# Nanobody design against an ATP-cone domain

The target is an ATP-cone domain-containing protein from the DPANN group.

Target sequence: MTAIIKRSGKRQKFSKAKIKRAIEKAAQKGKVSKKERLKIAREISEGISKAFRRTRSVRASEVRRRILQRLETKSKASVRAWQQYDRKRRNKKRR

Starting nanobody (numbered sequentially, without an antibody scheme): QVQLVESGGGLVQAGGSLRLSCAASGYTSYIYAMGWFRQAPGKEREGVAAMRSIGGDTLYADSVKGRFTISRDKGKNTVYLQMDSLKPEDTATYYCAAAFIDERDRRETQWGQGTQVTVSS

Predicted complex (target, then binder):
């Protein structure tokens, strides 16, 4: 089972379901139709899961980069929405 | 992988028109741009026209602006090059290209085998 290494050094188990939900949320904020965002989330989460099937561990930043690279081919607005959410979360933690 | 099949080349008189088609198949989910290049004998391959998959932004070589139009079928991975007001200088092998993200998440380009366009005086 692939481990995701966070910036803090914390380890998490790879979760296709978590990735799928994150993509759906970003695509919803990017104004992608329900049918299309479910398809995009399924396809990207499946492809990312397959890409790391034989990988022991991977940095969270690398997983995120590969998700966003694929998502950009489907919806630039969804990539922007994902990045805005990341900025808000980081700013909140700094306070 | 991505496979590209071009069609529509041929021989045409100067001033005439041709329409090229390029159909992509296989691993097409992450194609982010498609376009046309050409190469005349003894010359370097040059870009002719390209279209982004999302948004449909287009780009043309200065030598073909106003004469060539790139388009595509919505929801399909088929692009077209409408070539009007053809000149002998447009004679070349025309190649379709698709830019995509491969299964290892690298940026790659797939090329077609090319189709000949010959414009006679």
């Amino acid at each position: 089972m692939t481990a995701i290494i966070k910036r803090s050094g914390k380890r998490q188990k790879f979760s296709k379901a978590k990735i799928k939900r994150a993509i759906e949320k970003a695509a919803q904020k990017g104004k992608v139709s329900k049918k299309e965002r479910l398809k995009i989330a399924r396809e990207i989460s499946e492809g990312i899961s397959k890409a790391f099937r034989r990988t022991r561990s991977v940095r969270a930043s690398e997983v995120r980069r590969r998700i966003l690279q694929r998502l950009e081919t489907k919806s630039k607005a969804s990539v922007r929405a994902w990045q805005q959410y990341d900025r808000k979360r980081r700013n909140k933690k700094r306070r | 992988q991505v496979q590209l099949v071009e069609s529509g080349g041929g021989l045409v008189q100067a001033g005439g028109s041709l329409r090229l088609s390029c159909a992509a198949s296989g691993y097409t989910s992450y194609i982010y741009a498609m376009g046309w290049f050409r190469q005349a004998p003894g010359k370097e391959r040059e870009g002719v026209a390209a279209m982004r998959s999302i948004g449909g932004d287009t780009l043309y070589a200065d030598s073909v602006k106003g004469r060539f139009t790139i388009s595509r079928d919505k929801g399909k991975n088929t692009v077209y090059l409408q070539m009007d007001s053809l000149k002998p200088e447009d004679t070349a092998t025309y190649y379709c290209a698709a830019a995509f993200i491969d299964e290892r998440d690298r940026r790659e380009t797939q090329w077609g085998q090319g189709t000949q366009v010959t414009v006679s005086s």

All structures and outcomes described here are computed predictions, not experimental measurements.

## Round 1: p.Ser29Asp, p.Tyr30Gln and p.Ile54Asp

Against this target, p.Ser29Asp, p.Tyr30Gln and p.Ile54Asp are together predicted to be highly unfavorable. In the starting nanobody, which serves as the template, Ser29 of CDR1 forms a backbone hydrogen bond with target Lys74. Its neighbor Tyr30 packs against target Ile44, Arg70 and Lys74, while Ile54 of CDR2 rests on target Thr73 and Lys74.

The variant has no reliable binding pose. Adding acids near a lysine may not compensate for removing two packing side chains, although the individual effects cannot be separated. The template stays as it is.

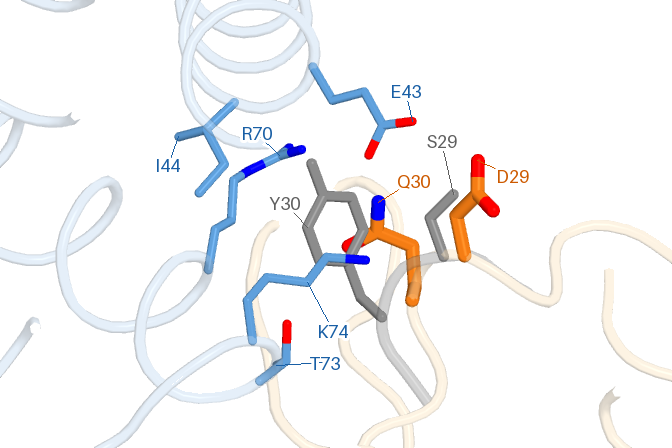
The p.Tyr30Gln and p.Ser29Asp sites near target Ile44, Arg70 and Lys74, with old side chains in gray, new ones in orange and target residues in blue. Dashes in these pictures mark polar contacts in a single prediction; only those that persist from model to model count as bonds in the text.

## Round 2: p.Asp102Trp

For p.Asp102Trp, predicted binding deteriorates sharply relative to the template. Asp102, in the binder's CDR3, only grazes target Arg70, yet with tryptophan the complex cannot be placed with confidence. So faint a contact does not explain the loss; the loop may simply accommodate a large ring poorly. The mutation is dropped.

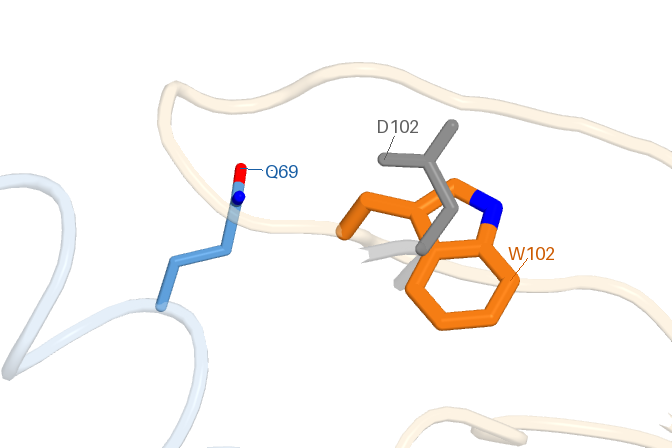
The p.Asp102Trp variant laid onto the template's pose, near target Gln69.

## Round 3: p.Tyr30Met, p.Tyr32Thr and p.Glu103Asp

Where p.Tyr30Met, p.Tyr32Thr and p.Glu103Asp are combined, predicted affinity falls steeply. The template's Tyr30 lies against target Ile44, Arg70 and Lys74, its Tyr32 packs on target Thr73, and its Glu103 shares a backbone hydrogen bond with target Arg70. The variant gives up two CDR1 rings, shortens a CDR3 acid and finds no dependable pose. Any of these changes could be responsible, and none is kept.

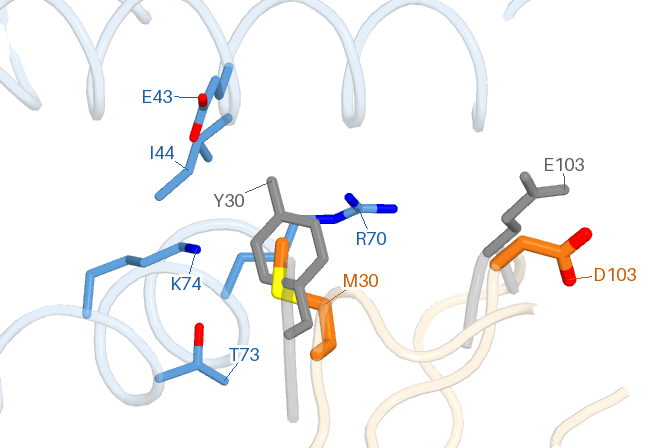
The p.Tyr30Met and p.Glu103Asp sites with target Ile44, Arg70, Thr73 and Lys74.

## Round 4: p.Asp102Gly

With p.Asp102Gly, the binder is expected to bind much less avidly. The marginal contact between binder Asp102 and target Arg70 gives way to an uncertain pose. Excess bulk cannot be the cause here, since glycine has no side chain. Its backbone freedom may instead loosen CDR3, suggesting that this position helps shape the loop. Asp102 stays.

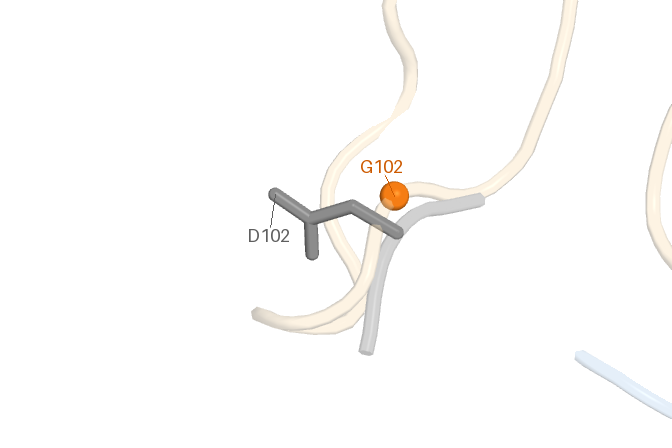
The p.Asp102Gly site, with no target residue close enough to be drawn.

## Round 5: p.Tyr27Phe

The prediction for p.Tyr27Phe is strongly unfavorable. Binder Tyr27, in CDR1, makes only glancing contact with target Arg70, and phenylalanine removes just its hydroxyl group. Even so, no convincing pose remains. The contacts do not account for this, though the hydroxyl may help organize the loop. The template keeps its tyrosine.

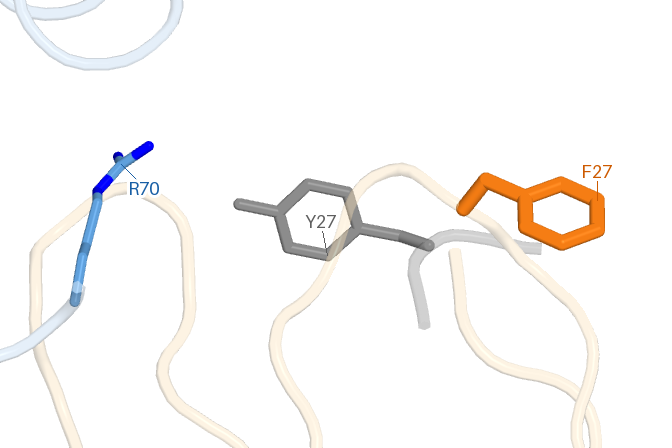
The p.Tyr27Phe variant superposed on the template's pose, beside target Arg70.

## Round 6: p.Ser29Arg, p.Ile54Asp and p.Asp105Trp

For p.Ser29Arg, p.Ile54Asp and p.Asp105Trp together, modelled binding deteriorates greatly. In the template, Ser29 and Ile54 both engage target Lys74. Asp105 of CDR3 forms salt bridges with target Arg66 and Arg70, packs against the first of these, and shares a backbone hydrogen bond with target Gln69.

The variant has no settled pose. Tryptophan cannot form salt bridges, the binder's new Arg29 brings positive charge toward a basic surface, and its Asp54 offers little nonpolar packing. Each is a plausible liability, and all three are discarded.

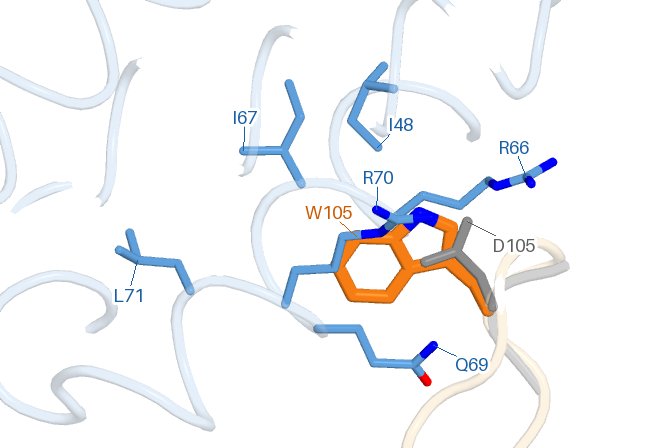
The p.Asp105Trp site, laid onto the template's pose, among target Arg66, Gln69 and Arg70.

## Round 7: p.Ile54Leu

Where p.Ile54Leu is made, predicted affinity climbs. Binder Ile54 packs against target Thr73 and Lys74, whereas leucine lies along target Lys74, Ser75 and Lys76. Binder Tyr32 meanwhile loses its packing on target Thr73.

The two isomers are similarly hydrophobic, but leucine branches one carbon farther from the backbone. That shape appears to suit the short loop at target Ser75, where a helix ends. This variant becomes the template.

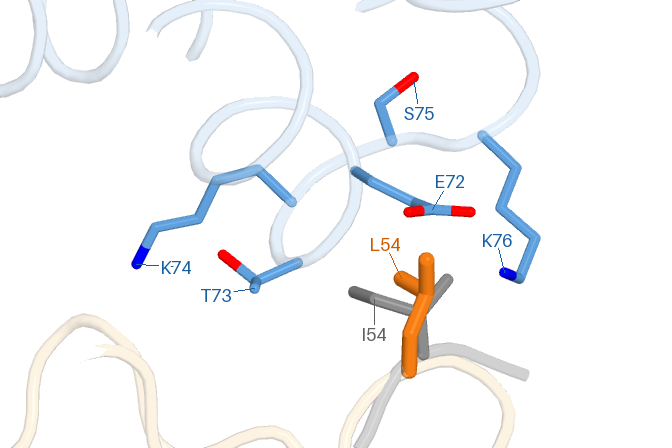
The p.Ile54Leu site beside target Thr73, Lys74, Ser75 and Lys76.

## Round 8: p.Tyr30Gly

With p.Tyr30Gly, the binder is predicted to hold the target far less avidly. The Tyr30 ring covers target Ile44, Arg70 and Lys74; glycine leaves nothing to cover them, and the pose becomes unreliable. Arginine and lysine have hydrocarbon stems that pack well against aromatic rings, so this patch probably rewards a broad side chain despite its charge. The template retains Tyr30.

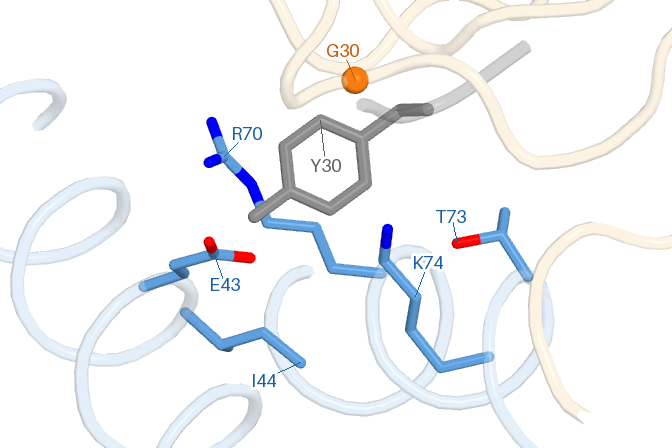
The p.Tyr30Gly site facing target Ile44, Arg70 and Lys74.

## Round 9: p.Tyr32Arg

The prediction for p.Tyr32Arg is favorable. Binder residue 32 only brushes target Thr73, whether as tyrosine or arginine. The contacts change in CDR3 instead: binder Arg107 gains a salt bridge with target Glu72, while binder Glu103 loses its backbone hydrogen bond with target Arg70. The benefit therefore seems indirect, perhaps arising from a small shift of that loop. Arg32 joins Leu54 in the template.

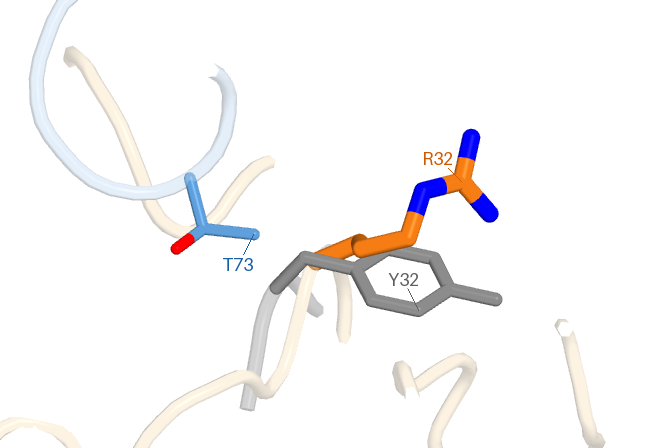
The p.Tyr32Arg site near target Thr73.

## Round 10: p.Asp102Tyr

For p.Asp102Tyr, computed binding deteriorates markedly. Binder Asp102 now has no consistent contact with the target, yet tyrosine leaves the complex without a trustworthy pose. Lost contacts cannot explain this. As with tryptophan, a large ring may disturb the conformation of CDR3. The mutation is not adopted.

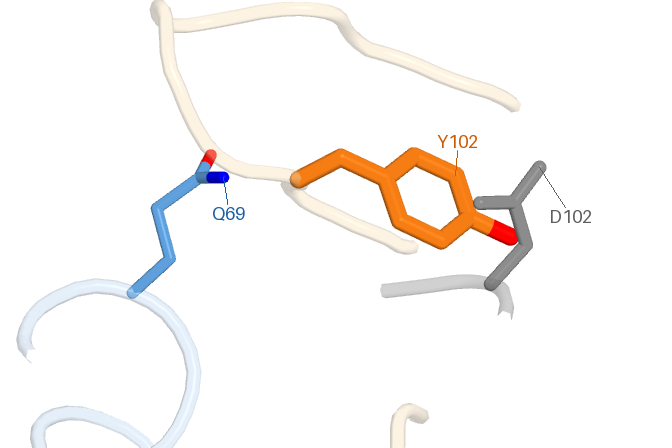
The p.Asp102Tyr variant overlaid on the template's pose, near target Gln69.

## Round 11: p.Tyr30Asn

Where p.Tyr30Asn is made, expected affinity drops a long way. The template's Tyr30 still packs on target Ile44, Arg70 and Lys74, but the asparagine variant cannot be positioned reliably. Asparagine retains hydrogen-bonding ability while lacking tyrosine's reach and flat ring, so polarity alone seems insufficient here. The template is unchanged.

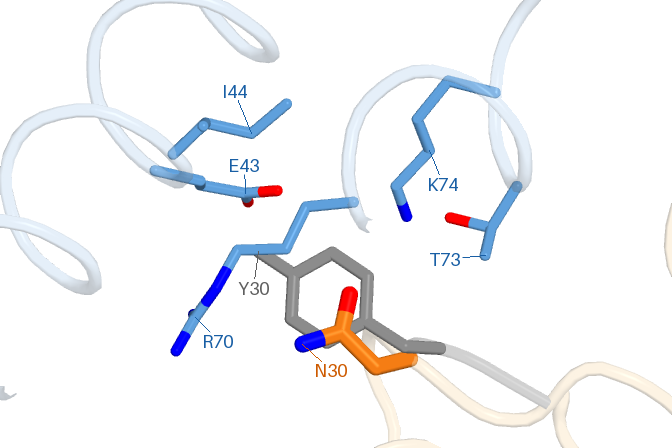
The p.Tyr30Asn site opposite target Ile44, Arg70 and Lys74.

## Round 12: p.Tyr30Gly

With p.Tyr30Gly, now in the template carrying Arg32, the binder is again predicted to bind far less avidly. Removing the ring that rests on target Ile44, Arg70 and Lys74 once more leaves no credible pose. The gain from p.Tyr32Arg apparently does not reduce the binder's dependence on Tyr30, which stays in place.

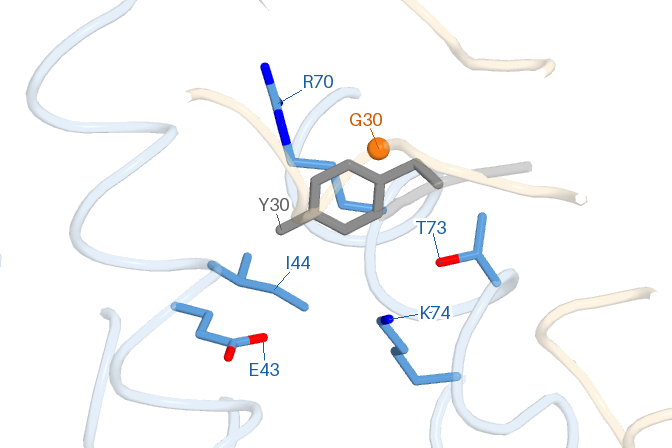
The p.Tyr30Gly site with target Glu43, Ile44, Arg70, Thr73 and Lys74.

## Round 13: p.Ser29Asn, p.Asp102Ser and p.Arg104Ser

Together, p.Ser29Asn, p.Asp102Ser and p.Arg104Ser are predicted to be favorable. Binder Asn29 preserves the backbone hydrogen bond with target Lys74, and Ser102, like the aspartate it replaces, makes no lasting target contact. Binder Arg104 only skims target Arg66, whereas Ser104 forms a backbone hydrogen bond with target Arg65.

Binder Asp105 also trades its backbone hydrogen bond with target Gln69 for one with target Arg65, and gains packing on target Arg70. One possible cost is that binder Arg106 now lies near the like charge of target Arg65.

Removing an arginine may let CDR3 settle against this basic helix, and serine may be small and polar enough for position 102 without being as flexible as glycine. No mutation can be credited individually. All three enter the template.

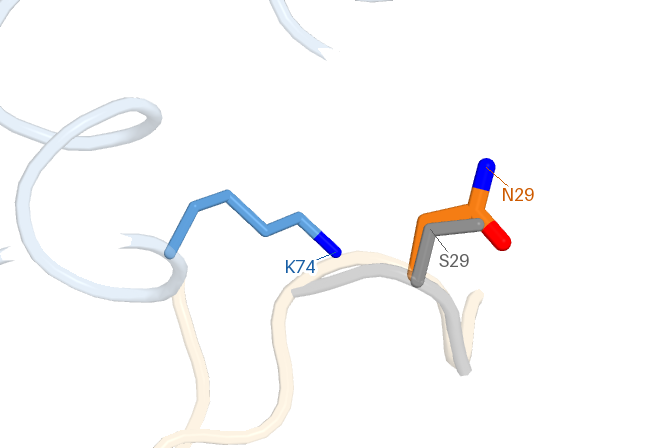
The p.Ser29Asn site beside target Lys74.

## Round 14: p.Tyr27His

For p.Tyr27His, predicted binding deteriorates severely. A pose persists, but histidine loses the light contact that binder Tyr27 makes with target Arg70. Binder Leu54 stops packing on target Ser75, while binder Arg107 gains a hydrogen bond with target Gln69. These modest changes hardly explain so large a decline. Since phenylalanine also fares badly, tyrosine may have a specific role in supporting CDR1, and it is retained.

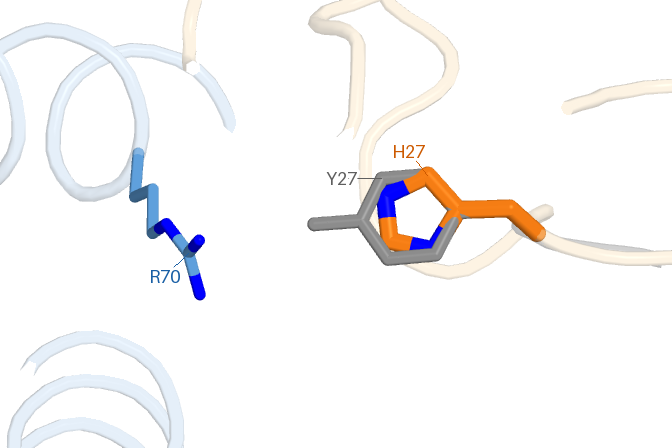
The p.Tyr27His site near target Arg70.

## Round 15: p.Leu54Ile

Where p.Leu54Ile is made, modelled affinity slips. The template's leucine packs on target Lys74 and Ser75, and isoleucine moves back to target Thr73 and Lys74. Binder Asp105 regains its backbone hydrogen bond with target Gln69 but loses packing on target Arg70, and binder Arg106 is no longer close to target Arg65.

Leucine is thus preferred in two different backgrounds, supporting the inference that side-chain shape matters here. Leu54 remains.

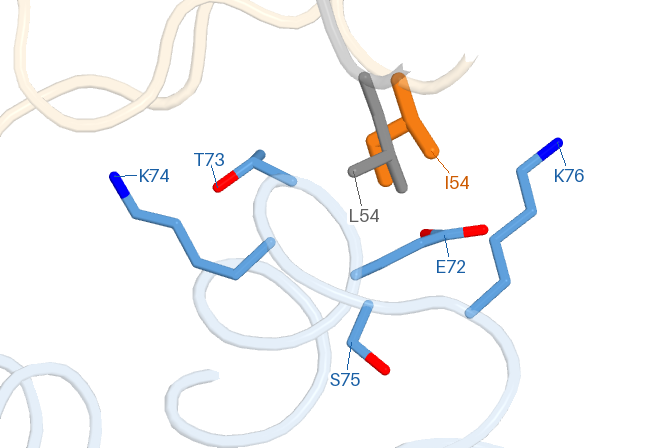
The p.Leu54Ile site alongside target Thr73, Lys74 and Ser75.

## Round 16: p.Asp105Ile

With p.Asp105Ile, the binder is expected to bind much less avidly. Binder Asp105 both packs against and forms salt bridges with target Arg66 and Arg70, and shares a backbone hydrogen bond with target Arg65. Isoleucine offers packing but no charge, and yields no reliable pose. Because this mutation is made alone, it gives good reason to think the carboxylate anchors CDR3 to the two arginines. The template keeps Asp105.

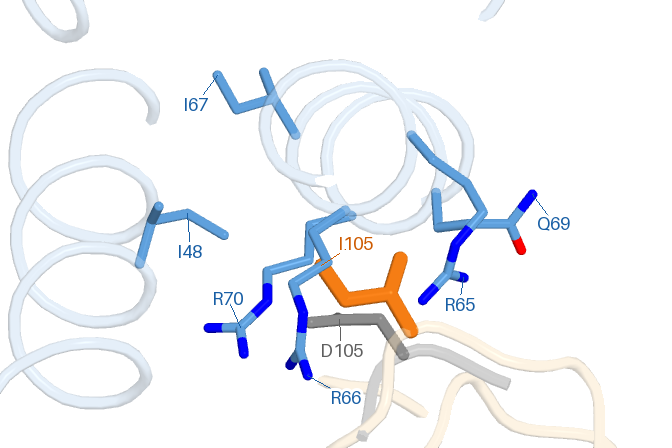
The p.Asp105Ile variant laid onto the template's pose, among target Arg65, Arg66 and Arg70.

## Round 17: p.Ile101Gly, p.Ser104Glu and p.Arg107Ser

The combination of p.Ile101Gly, p.Ser104Glu and p.Arg107Ser is predicted to be highly unfavorable. In the template's CDR3, Ile101 packs on target Gln69, Ser104 has a backbone hydrogen bond with target Arg65, and Arg107 pairs with target Glu72. The variant's pose is unresolved. Glutamate might suit the nearby target arginines, but any benefit could be masked by removing both a packing group and a salt bridge. None of the three is carried forward.

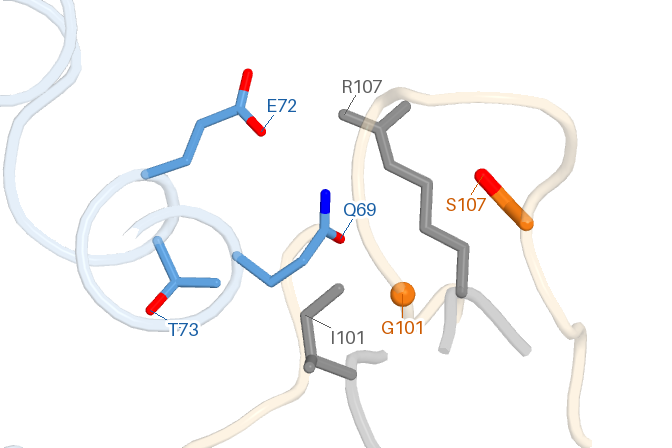
The p.Arg107Ser and p.Ile101Gly sites, overlaid on the template's pose, with target Gln69, Glu72 and Thr73.

## Round 18: p.Ser104His, p.Asp105Asn and p.Arg106Lys

For p.Ser104His, p.Asp105Asn and p.Arg106Lys together, computed binding deteriorates steeply. The template's Ser104 and Asp105 make backbone hydrogen bonds with target Arg65, and its Arg106 lies near that same residue. The variant has no dependable pose.

Histidine adds bulk, lysine retains the positive charge, and asparagine keeps aspartate's size but cannot form its salt bridges with target Arg66 and Arg70. The result fits a need for an acid at binder position 105 without isolating it. The template stands.

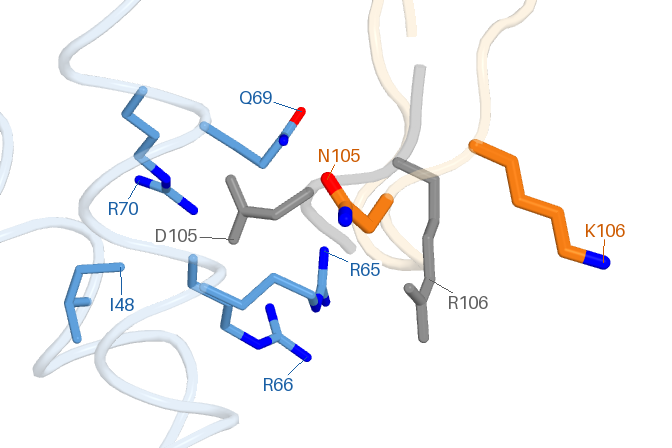
The p.Asp105Asn and p.Arg106Lys sites, superposed on the template's pose, near target Arg65, Arg66 and Arg70.

## Round 19: p.Arg32Asp, p.Ile101Leu and p.Ser104Tyr

Where p.Arg32Asp, p.Ile101Leu and p.Ser104Tyr are combined, predicted affinity falls sharply. In the template, Arg32 grazes target Thr73, Ile101 rests on target Gln69, and Ser104 shares a backbone hydrogen bond with target Arg65. No convincing pose survives. The charge reversal, the altered branching or the large ring could each unsettle CDR3, and their effects cannot be told apart. The mutations are set aside.

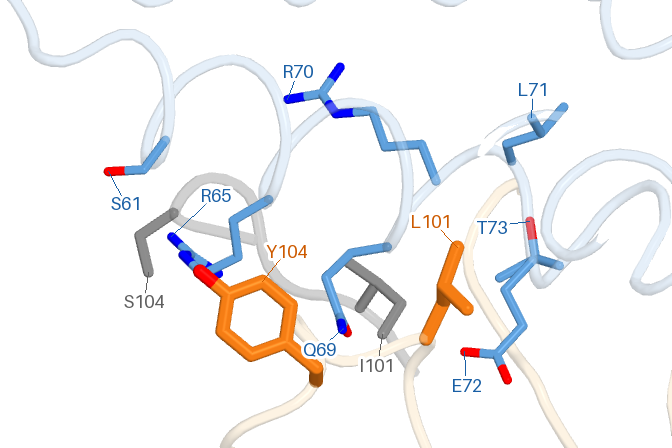
The p.Ser104Tyr and p.Ile101Leu sites, laid onto the template's pose, near target Arg65, Gln69 and Glu72.

## The resulting design

The best design overall is the template from round 13, carrying p.Ser29Asn, p.Tyr32Arg, p.Ile54Leu, p.Asp102Ser and p.Arg104Ser. It is predicted to bind far better than the starting nanobody, and its interface is modelled with confidence.

Final sequence: QVQLVESGGGLVQAGGSLRLSCAASGYTNYIRAMGWFRQAPGKEREGVAAMRSLGGDTLYADSVKGRFTISRDKGKNTVYLQMDSLKPEDTATYYCAAAFISESDRRETQWGQGTQVTVSS

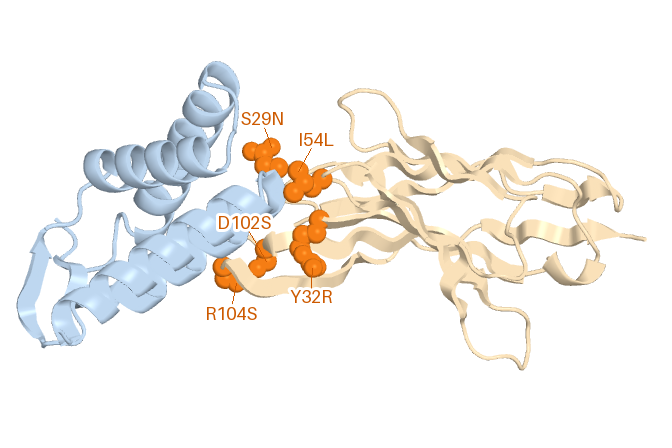
The whole final complex, with the target in pale blue, the binder in pale orange and side chains that differ from the start as orange spheres.

## What this target wants from a binder

The predictions favor a binder that follows the target's largely basic surface from Arg65 to Lys76, combining packing with well-placed charges. Binder position 30 favors tyrosine, which in the final design lies against target Arg70, Thr73 and Lys74. Position 105 favors aspartate, paired with target Arg66 and Arg70. Position 54 prefers leucine to isoleucine for packing on target Lys74 and Ser75.

Supporting contacts come from binder Asn29 with target Lys74, Ile101 with target Gln69, Ser104 with target Arg65, and Arg107 with target Glu72. These positions vary only in combinations, so their preferences are less certain. Binder Arg52 and Arg106 remain near like charges, target Lys76 and Arg65 respectively, and whether neutral residues would help is untested.

Positions with little direct contact also matter: the predictions favor tyrosine at binder position 27, arginine over tyrosine at 32, and a small polar residue at 102. They argue against shrinking binder Tyr30, removing the charge of Asp105, replacing Tyr27 even with a similar ring, or placing glycine or a large aromatic residue at position 102.